Antibody Fv design against a bacterial iron-only hydrogenase system regulator

The starting design is a 228-residue antibody Fv that sits across a helical face and the neighbouring strands of its target, a bacterial iron-only hydrogenase system regulator. All structures and outcomes here are computed, and none is measured.

Target sequence: MEQDEMDSRVAVASIIVEEPDSVAELNDILHEYRDHIIGRMGLPYRERDIFIISVAMDGPQSVISAMTGKIGQLAGVSAKTAYSNV

Starting design: VH: QVQLVQSGAEVKKPGSSVKVSCKASGYTSNNYRMSWVRQAPGQGLEWIGGILVLHDIINYNAKFQGRVTITVDKSTTTAYMELSSLRSEDTAVYFCARRWYNKEEGWKEVWGQGTTVTVSS VL: DIQMTQSPSSLSASVGDRVTITCKASQSIFFVLAWYQQKPGKAPKFLIYAAKRLQSGVPDRFSGSGSGTDFTLTISSLQPEDFATYFCQQTYSSLRTFGQGTKLEIK

Structure prediction before any mutation:
Amino acid sequence: MEQDEMDSRVAVASIIVEEPDSVAELNDILHEYRDHIIGRMGLPYRERDIFIISVAMDGPQSVISAMTGKIGQLAGVSAKTAYSNV
Amino acid sequence: QVQLVQSGAEVKKPGSSVKVSCKASGYTSNNYRMSWVRQAPGQGLEWIGGILVLHDIINYNAKFQGRVTITVDKSTTTAYMELSSLRSEDTAVYFCARRWYNKEEGWKEVWGQGTTVTVSS
Amino acid sequence: DIQMTQSPSSLSASVGDRVTITCKASQSIFFVLAWYQQKPGKAPKFLIYAAKRLQSGVPDRFSGSGSGTDFTLTISSLQPEDFATYFCQQTYSSLRTFGQGTKLEIK
Repeated sequence: MEQDEMDSRVAVASIIVEEPDSVAELNDILHEYRDHIIGRMGLPYRERDIFIISVAMDGPQSVISAMTGKIGQLAGVSAKTAYSNV
Repeated sequence: QVQLVQSGAEVKKPGSSVKVSCKASGYTSNNYRMSWVRQAPGQGLEWIGGILVLHDIINYNAKFQGRVTITVDKSTTTAYMELSSLRSEDTAVYFCARRWYNKEEGWKEVWGQGTTVTVSS
Repeated sequence: DIQMTQSPSSLSASVGDRVTITCKASQSIFFVLAWYQQKPGKAPKFLIYAAKRLQSGVPDRFSGSGSGTDFTLTISSLQPEDFATYFCQQTYSSLRTFGQGTKLEIK
């Protein structure tokens, strides 16, 4: 009955970390949003010294956008979100 | 060029609280992490907690959860760490540290001079 | 918690020696590890981040290596000013943790 349930979405945030020391701050942000995180996969890619991270989410689109917005402000970190059609 | 200056030494009784300040000088932005670390006499370094200042995201070491509060006054560029319910084992030097990214130089980190807190009857 | 264990706990060496200090994490931190130098009565000094990248102004006789759980700090030719205590720190997780330190003493 809350607006959040009517706006709730399932999404995957795809995150690339090109500055490895931003991982600590990334993890701080993910911890803040943990109640909306269903699952996480992370792959370090040693040949390019980057991290590739996928985060599955369920929650209001405003919450998902806030998280990805904060992540995108980290040095050397980019994020894009794919939303479920249903 | 960024310098951190901490408040002076404190002598406290068990059960009281202490609030240590850490003021930054030099050009600063809000896009940084401030951390608090302590070192008991003759011991190693212990991370207390930190704040990602731009987003006000705070994390504490679970050992201190419920007793520590970290805050930042952005208008004065001053960070604070308050530790309550002090015990004798809280006797230590308390450091603040600021870490930020510079596109030309990479990651930078500076530390305050330390604040000695002595907890005794 | 990710525990960081340094070896050795202390080390005696002479000026000009090559010195190696190791740091082991209780689980993978990939390569998100920092090294610090601390002299008595002083704040720690940031030396290395991301396991191998030197902080600006750090002499090139310092180097770092490793990934996963096993990391190494090397001083290629020890100088008098290098006698200090060295700490590793993982910054991979939200709870940052330090190794217990390695005291490097003059022989």

Binder residues carry HC (heavy chain) or LC (light chain), and unprefixed residues are the target's. Numbering is sequential along each chain. A script chooses the substitutions and applies them to the template, the best design so far.

At the start, much of the interface is charged: HC R33 pairs with E25, HC R99 with D21, LC K52 with D49, LC R53 with E19 and LC R96 with D28. CDR-H2 lies against the helical surface around E25, I29, K70 and Q73. On the strand side, LC F30, LC F31 and LC V32 of CDR-L1 gather around F51.

Round 1. The substitutions are HC I57N/LC V32E. The isoleucine lies against D28, I29 and E32, and the valine against F51. Predicted binding after the change is far weaker, and the template stays. The variant cannot be placed reliably on the target, so its contacts are unknown. Both sites trade a hydrophobic side chain for a polar one, and burying a charge beside F51 is probably costly, but neither substitution is tested alone.

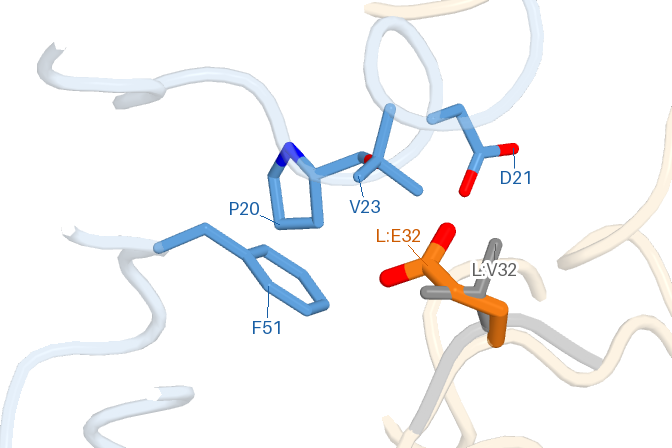
LC V32E, with the old side chain in gray, the new one in orange and target P20, D21, V23 and F51 in blue. Only one of the repeated predictions is pictured each time, with dashes for its possible hydrogen bonds; the description keeps to bonds found in a majority of the models.

Round 2. LC F30W enlarges a CDR-L1 ring that rests on P44 and F51. The modelled interface is plausibly as stable as before, and the template is kept. Tryptophan covers the same residues. Elsewhere, contacts form with P20 and D21, while hydrogen bonds to Q73 and N27 and the salt bridge to D28 disappear. Phenylalanine seems to supply all the ring this site needs.

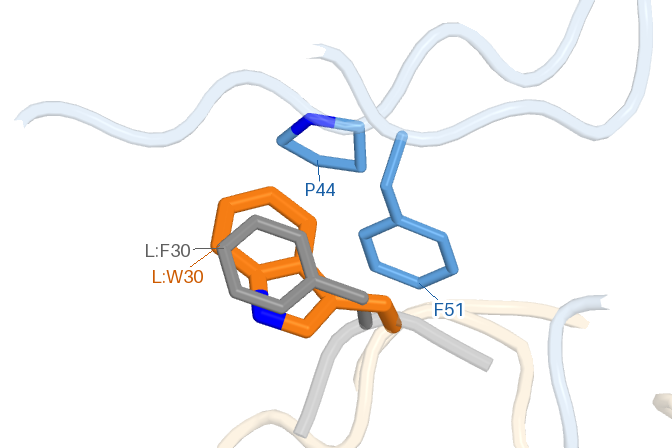
LC F30W beside target P44 and F51.

Round 3. LC R53H replaces the CDR-L2 arginine that pairs with E19. The variant shows essentially unchanged binding in the prediction and is not adopted. Histidine makes no lasting contact with the target. The salt bridge may therefore be worth little, as is common where water competes for both charges.

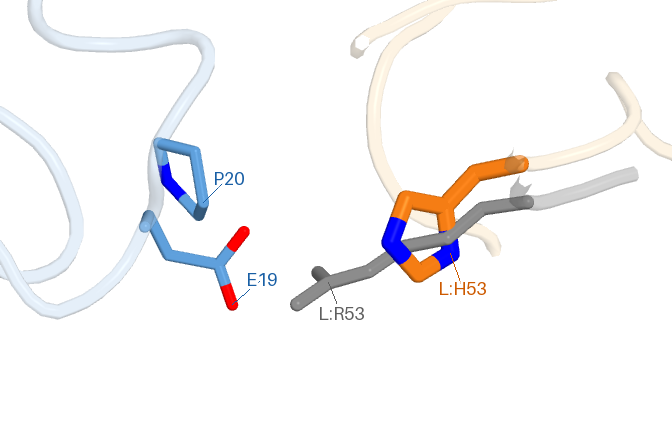
LC R53H with target E19 and P20.

Round 4. LC S94Q lengthens a CDR-L3 serine that only grazes N27, D28 and H31. Of the template and the variant, the better predicted binder is the template, which stays. Glutamine brushes the same residues just as lightly, so the contacts do not explain the loss.

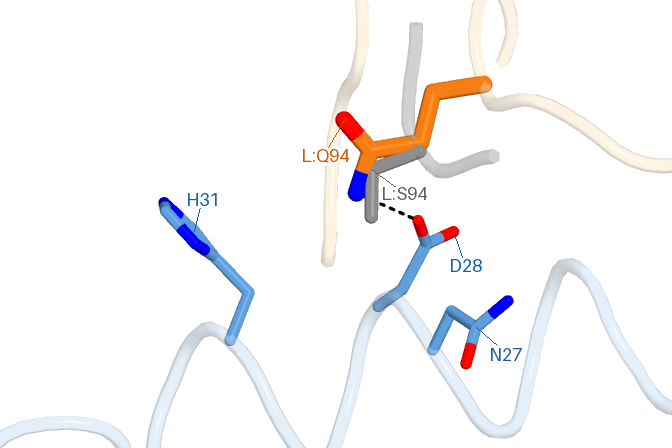
LC S94Q near target N27, D28 and H31.

Round 5. LC F30Y/LC Y92L alters the ring on P44 and F51, along with a CDR-L3 tyrosine that touches V23 and makes a backbone hydrogen bond to N27. Seemingly, the variant's computed affinity is about the same as the template's, and the pair is dropped. LC Y30 keeps its predecessor's packing, while LC L92 scarcely reaches V23 and A24. Either both substitutions are tolerated or their effects cancel.

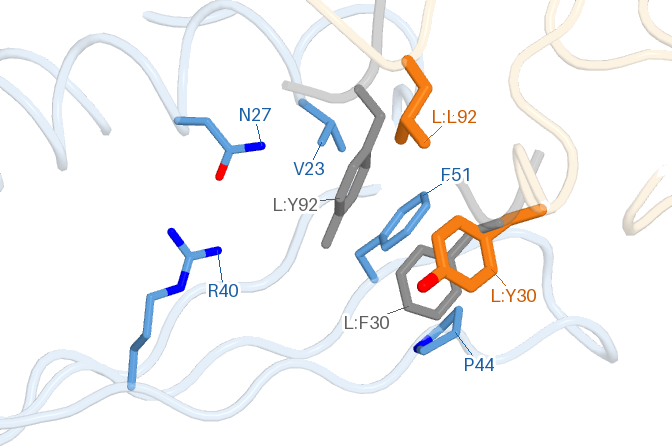
LC F30Y/LC Y92L among target V23, N27, R40, P44 and F51.

Round 6. LC S94T adds a methyl group to the serine at the edge of N27, D28 and H31. The prediction flags it as possibly neutral for affinity, and the template stands. Threonine hydrogen-bonds to D28. A small hydroxyl side chain appears to fit here, although the bond brings no evident benefit.

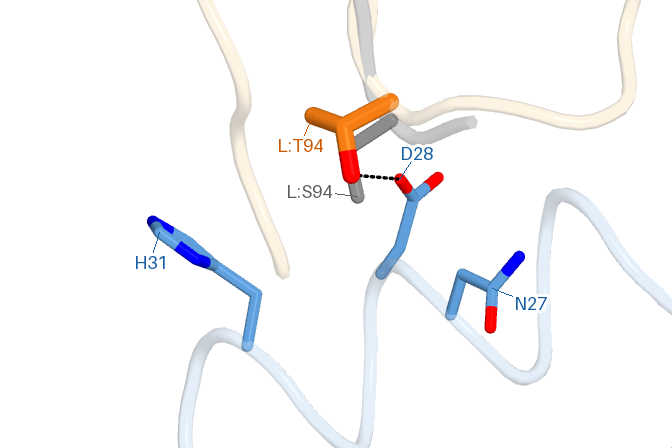
LC S94T near target N27, D28 and H31.

Round 7. LC V32I extends the CDR-L1 valine that sits against F51. Binding after this substitution is predicted to be about the same, so valine is retained. Isoleucine reaches P20 as well as F51. The site seems to accept a slightly larger hydrophobic group without rewarding it.

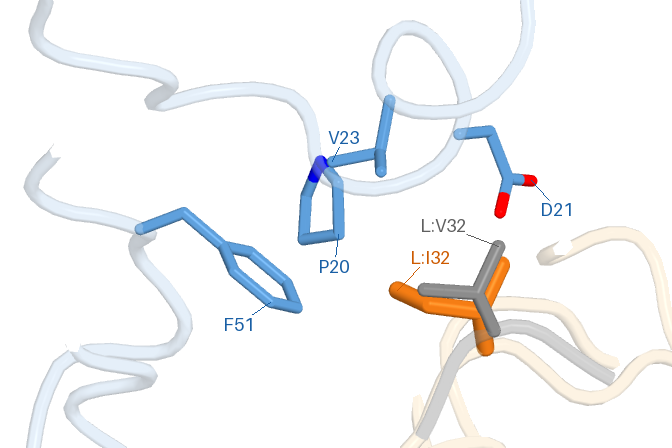
LC V32I with target P20, D21, V23 and F51.

Round 8. HC R33H replaces the CDR-H1 arginine that forms a salt bridge with E25. The computed interface is plausibly no more or less stable, and the template is unchanged. Histidine only skims E25 and D28, which suggests that this charge pair is also dispensable.

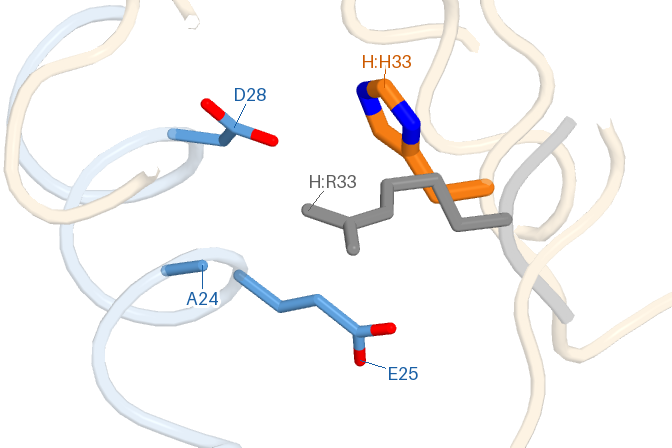
HC R33H facing target A24, E25 and D28.

Round 9. HC L54I moves the branch point of a CDR-H2 side chain that leans on Q73. The variant shows improved predicted binding and becomes the template. Isoleucine still leans on Q73, and the differences lie elsewhere. HC N31 gains a hydrogen bond to the Q73 backbone, and LC V32 meets P20 and D21. HC I57 leaves I29, and the hydrogen bonds from HC H55 to Q73 and from LC Y92 to N27 are lost. The more constrained, beta-branched side chain may help by reseating the Fv.

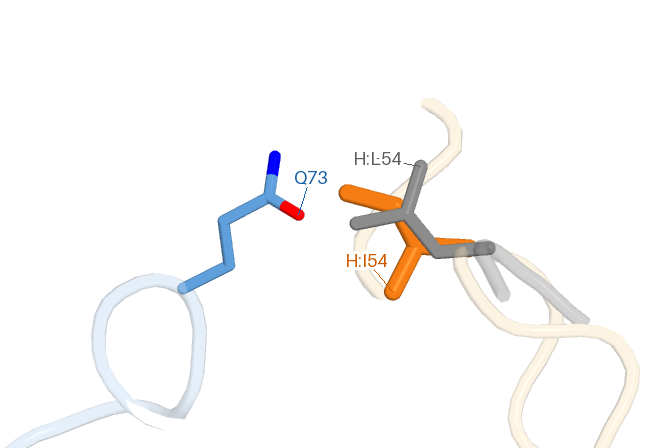
HC L54I beside target Q73.

Round 10. HC L52F/LC R96Y changes a CDR-H2 leucine that touches E25 and a CDR-L3 arginine that, in this template, pairs with E25. Of the two designs, the variant is expected to bind better, and both substitutions carry forward. HC F52 covers A24 as well as E25, while LC Y96 has no persistent target contact. HC H55 now hydrogen-bonds to E25 and Q73, giving up its bond to the K70 backbone and its packing against Q73, and HC R33 loses its salt bridge. A flat ring against the helix could account for the gain, but the two effects cannot be separated.

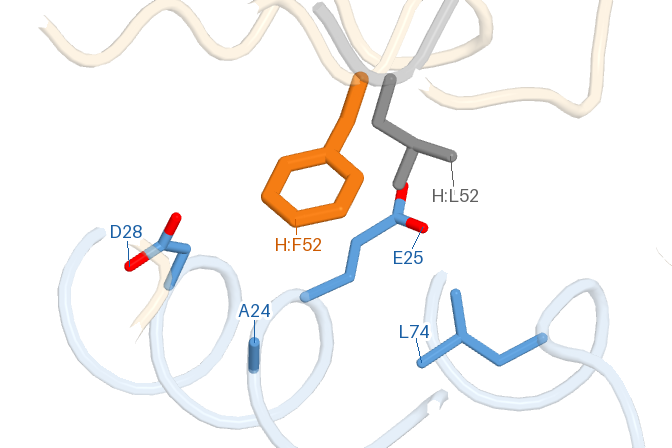
HC L52F with target A24, E25, D28 and L74.

Round 11. LC S94Y puts a large ring in place of the serine, which by now hydrogen-bonds to D28. The variant's modelled affinity appears far lower than the template's, and serine stays. Tyrosine hardly meets D28. HC F52 comes off A24, HC I54 comes off Q73 and HC H55 loses its bond to E25, though HC R33 regains its salt bridge. Bulk here probably disturbs the fit as far away as CDR-H2.

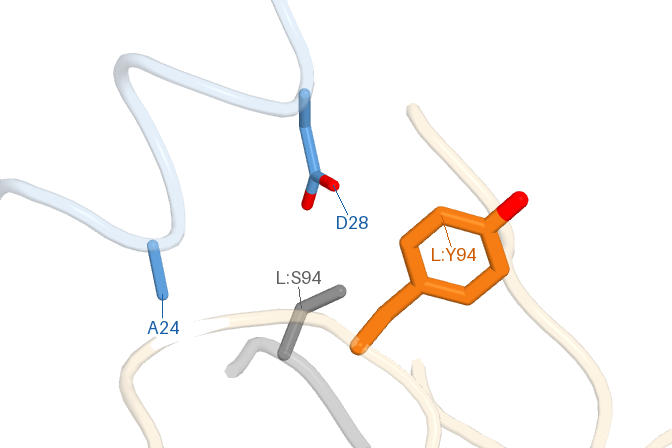
LC S94Y near target A24 and D28.

Round 12. HC F52L/LC K52R restores leucine where the ring covers A24 and E25, and replaces the CDR-L2 lysine that pairs with D49. The prediction flags a possible affinity loss, and neither is kept. LC R52 preserves the salt bridge, whereas HC L52 touches only E25. HC H55 exchanges its bonds to E25 and Q73 for the K70 backbone, and HC R33 pairs with E25 again. This undoes much of the round 10 rearrangement and hints that the ring matters, although LC K52R may also contribute.

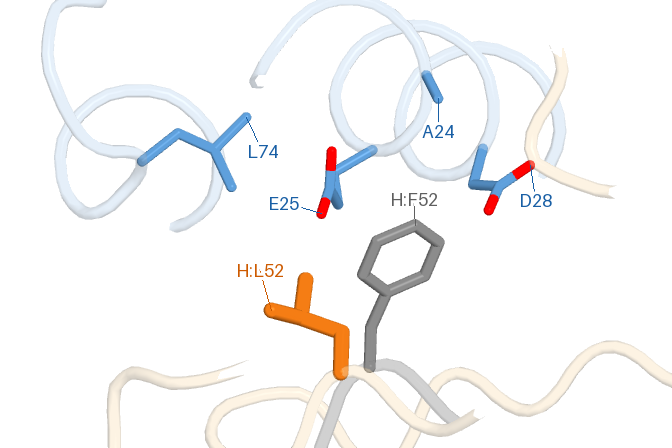
HC F52L with target A24, E25, D28 and L74.

Round 13. LC F31W enlarges the CDR-L1 ring lying among P20, P44, R46, D49 and F51. Computed binding after the substitution is stronger, and the variant becomes the template. Tryptophan keeps those neighbours, reaches I50 and hydrogen-bonds to D49, while framework residue LC Y49 loses touch with D21. The indole likely suits this partly polar patch because it offers both a broad surface and an NH donor.

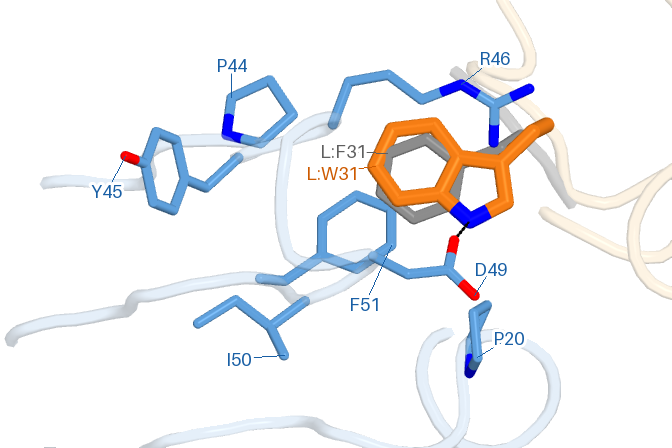
LC F31W among target P20, P44, Y45, R46, D49, I50 and F51.

Round 14. HC Y101N/LC S94D replaces a CDR-H3 tyrosine that hydrogen-bonds to E19 and rests on E19 and A75, together with the serine bonded to D28. The predicted interface is plausibly less stable, and the template holds. HC N101 keeps only A75, and LC D94 presses its negative charge against D28. Charge repulsion, the lost E19 contacts or both could be responsible.

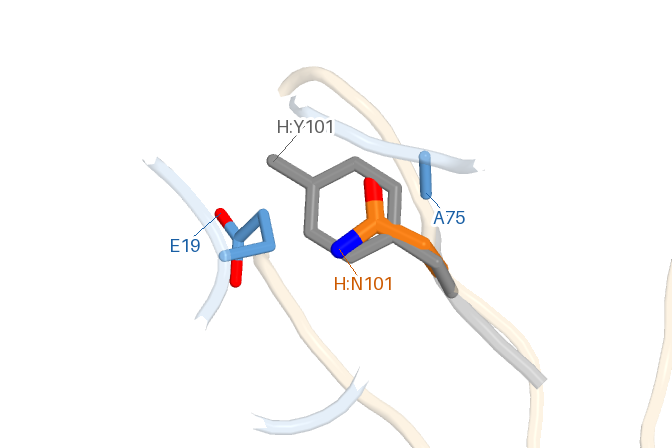
HC Y101N beside target E19 and A75.

Round 15. LC S94L exchanges the serine bonded to D28 for a hydrophobic side chain. The variant shows greatly reduced binding in the prediction and is discarded. Leucine cannot make the hydrogen bond and only brushes D28. LC Y96 moves onto A24, and HC I54 loses Q73. As with tyrosine, the side chain is probably too large for the site.

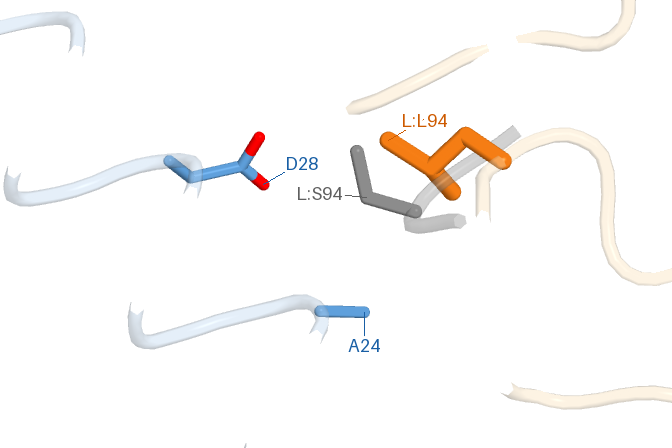
LC S94L near target A24 and D28.

The best design overall is the round 13 template, carrying HC L52F/L54I and LC F31W/R96Y. It is predicted to bind far better than the starting design, and its interface is modelled with confidence.

Final design: VH: QVQLVQSGAEVKKPGSSVKVSCKASGYTSNNYRMSWVRQAPGQGLEWIGGIFVIHDIINYNAKFQGRVTITVDKSTTTAYMELSSLRSEDTAVYFCARRWYNKEEGWKEVWGQGTTVTVSS VL: DIQMTQSPSSLSASVGDRVTITCKASQSIFWVLAWYQQKPGKAPKFLIYAAKRLQSGVPDRFSGSGSGTDFTLTISSLQPEDFATYFCQQTYSSLYTFGQGTKLEIK

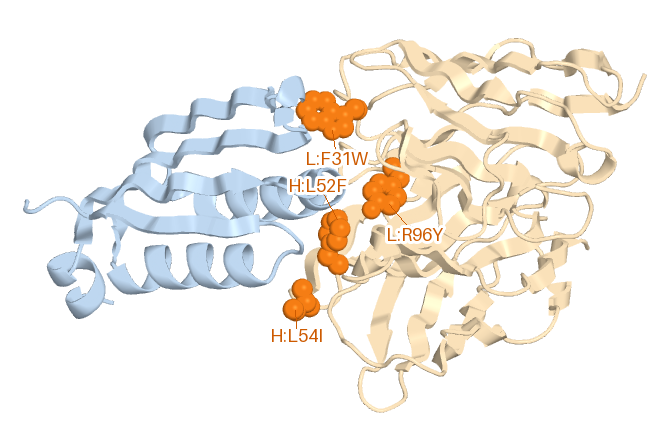
The whole final complex, with the target in pale blue, the binder in pale orange and the side chains that differ from the start as orange spheres.

Against this target, the predictions favor close packing on both the strands and the helices. On the strand side, they favor tryptophan at LC 31, spanning P20 and the surface from P44 to F51 while bonding to D49. Beside it, phenylalanine suffices at LC 30, and valine or isoleucine serves at LC 32. On the helical side, they favor isoleucine at HC 54 against Q73 and, less certainly, phenylalanine at HC 52 over A24 and E25, which is only tested alongside LC Y96.

Polar groups meet the acidic residues in between: HC Y101 and HC W107 bond to E19, HC R99 and LC T91 to D21, HC H55 to E25, and HC N59 and LC S94 to D28. Not every acid seems to need a positive partner, since arginine at either HC 33 or LC 53 is replaceable. LC 94 is best kept small and hydroxyl-bearing, as serine or threonine. The predictions argue against larger side chains there, especially tyrosine and leucine. On the evidence of paired substitutions only, they also discourage an acid next to D28 or F51, and asparagine in place of HC I57 or HC Y101.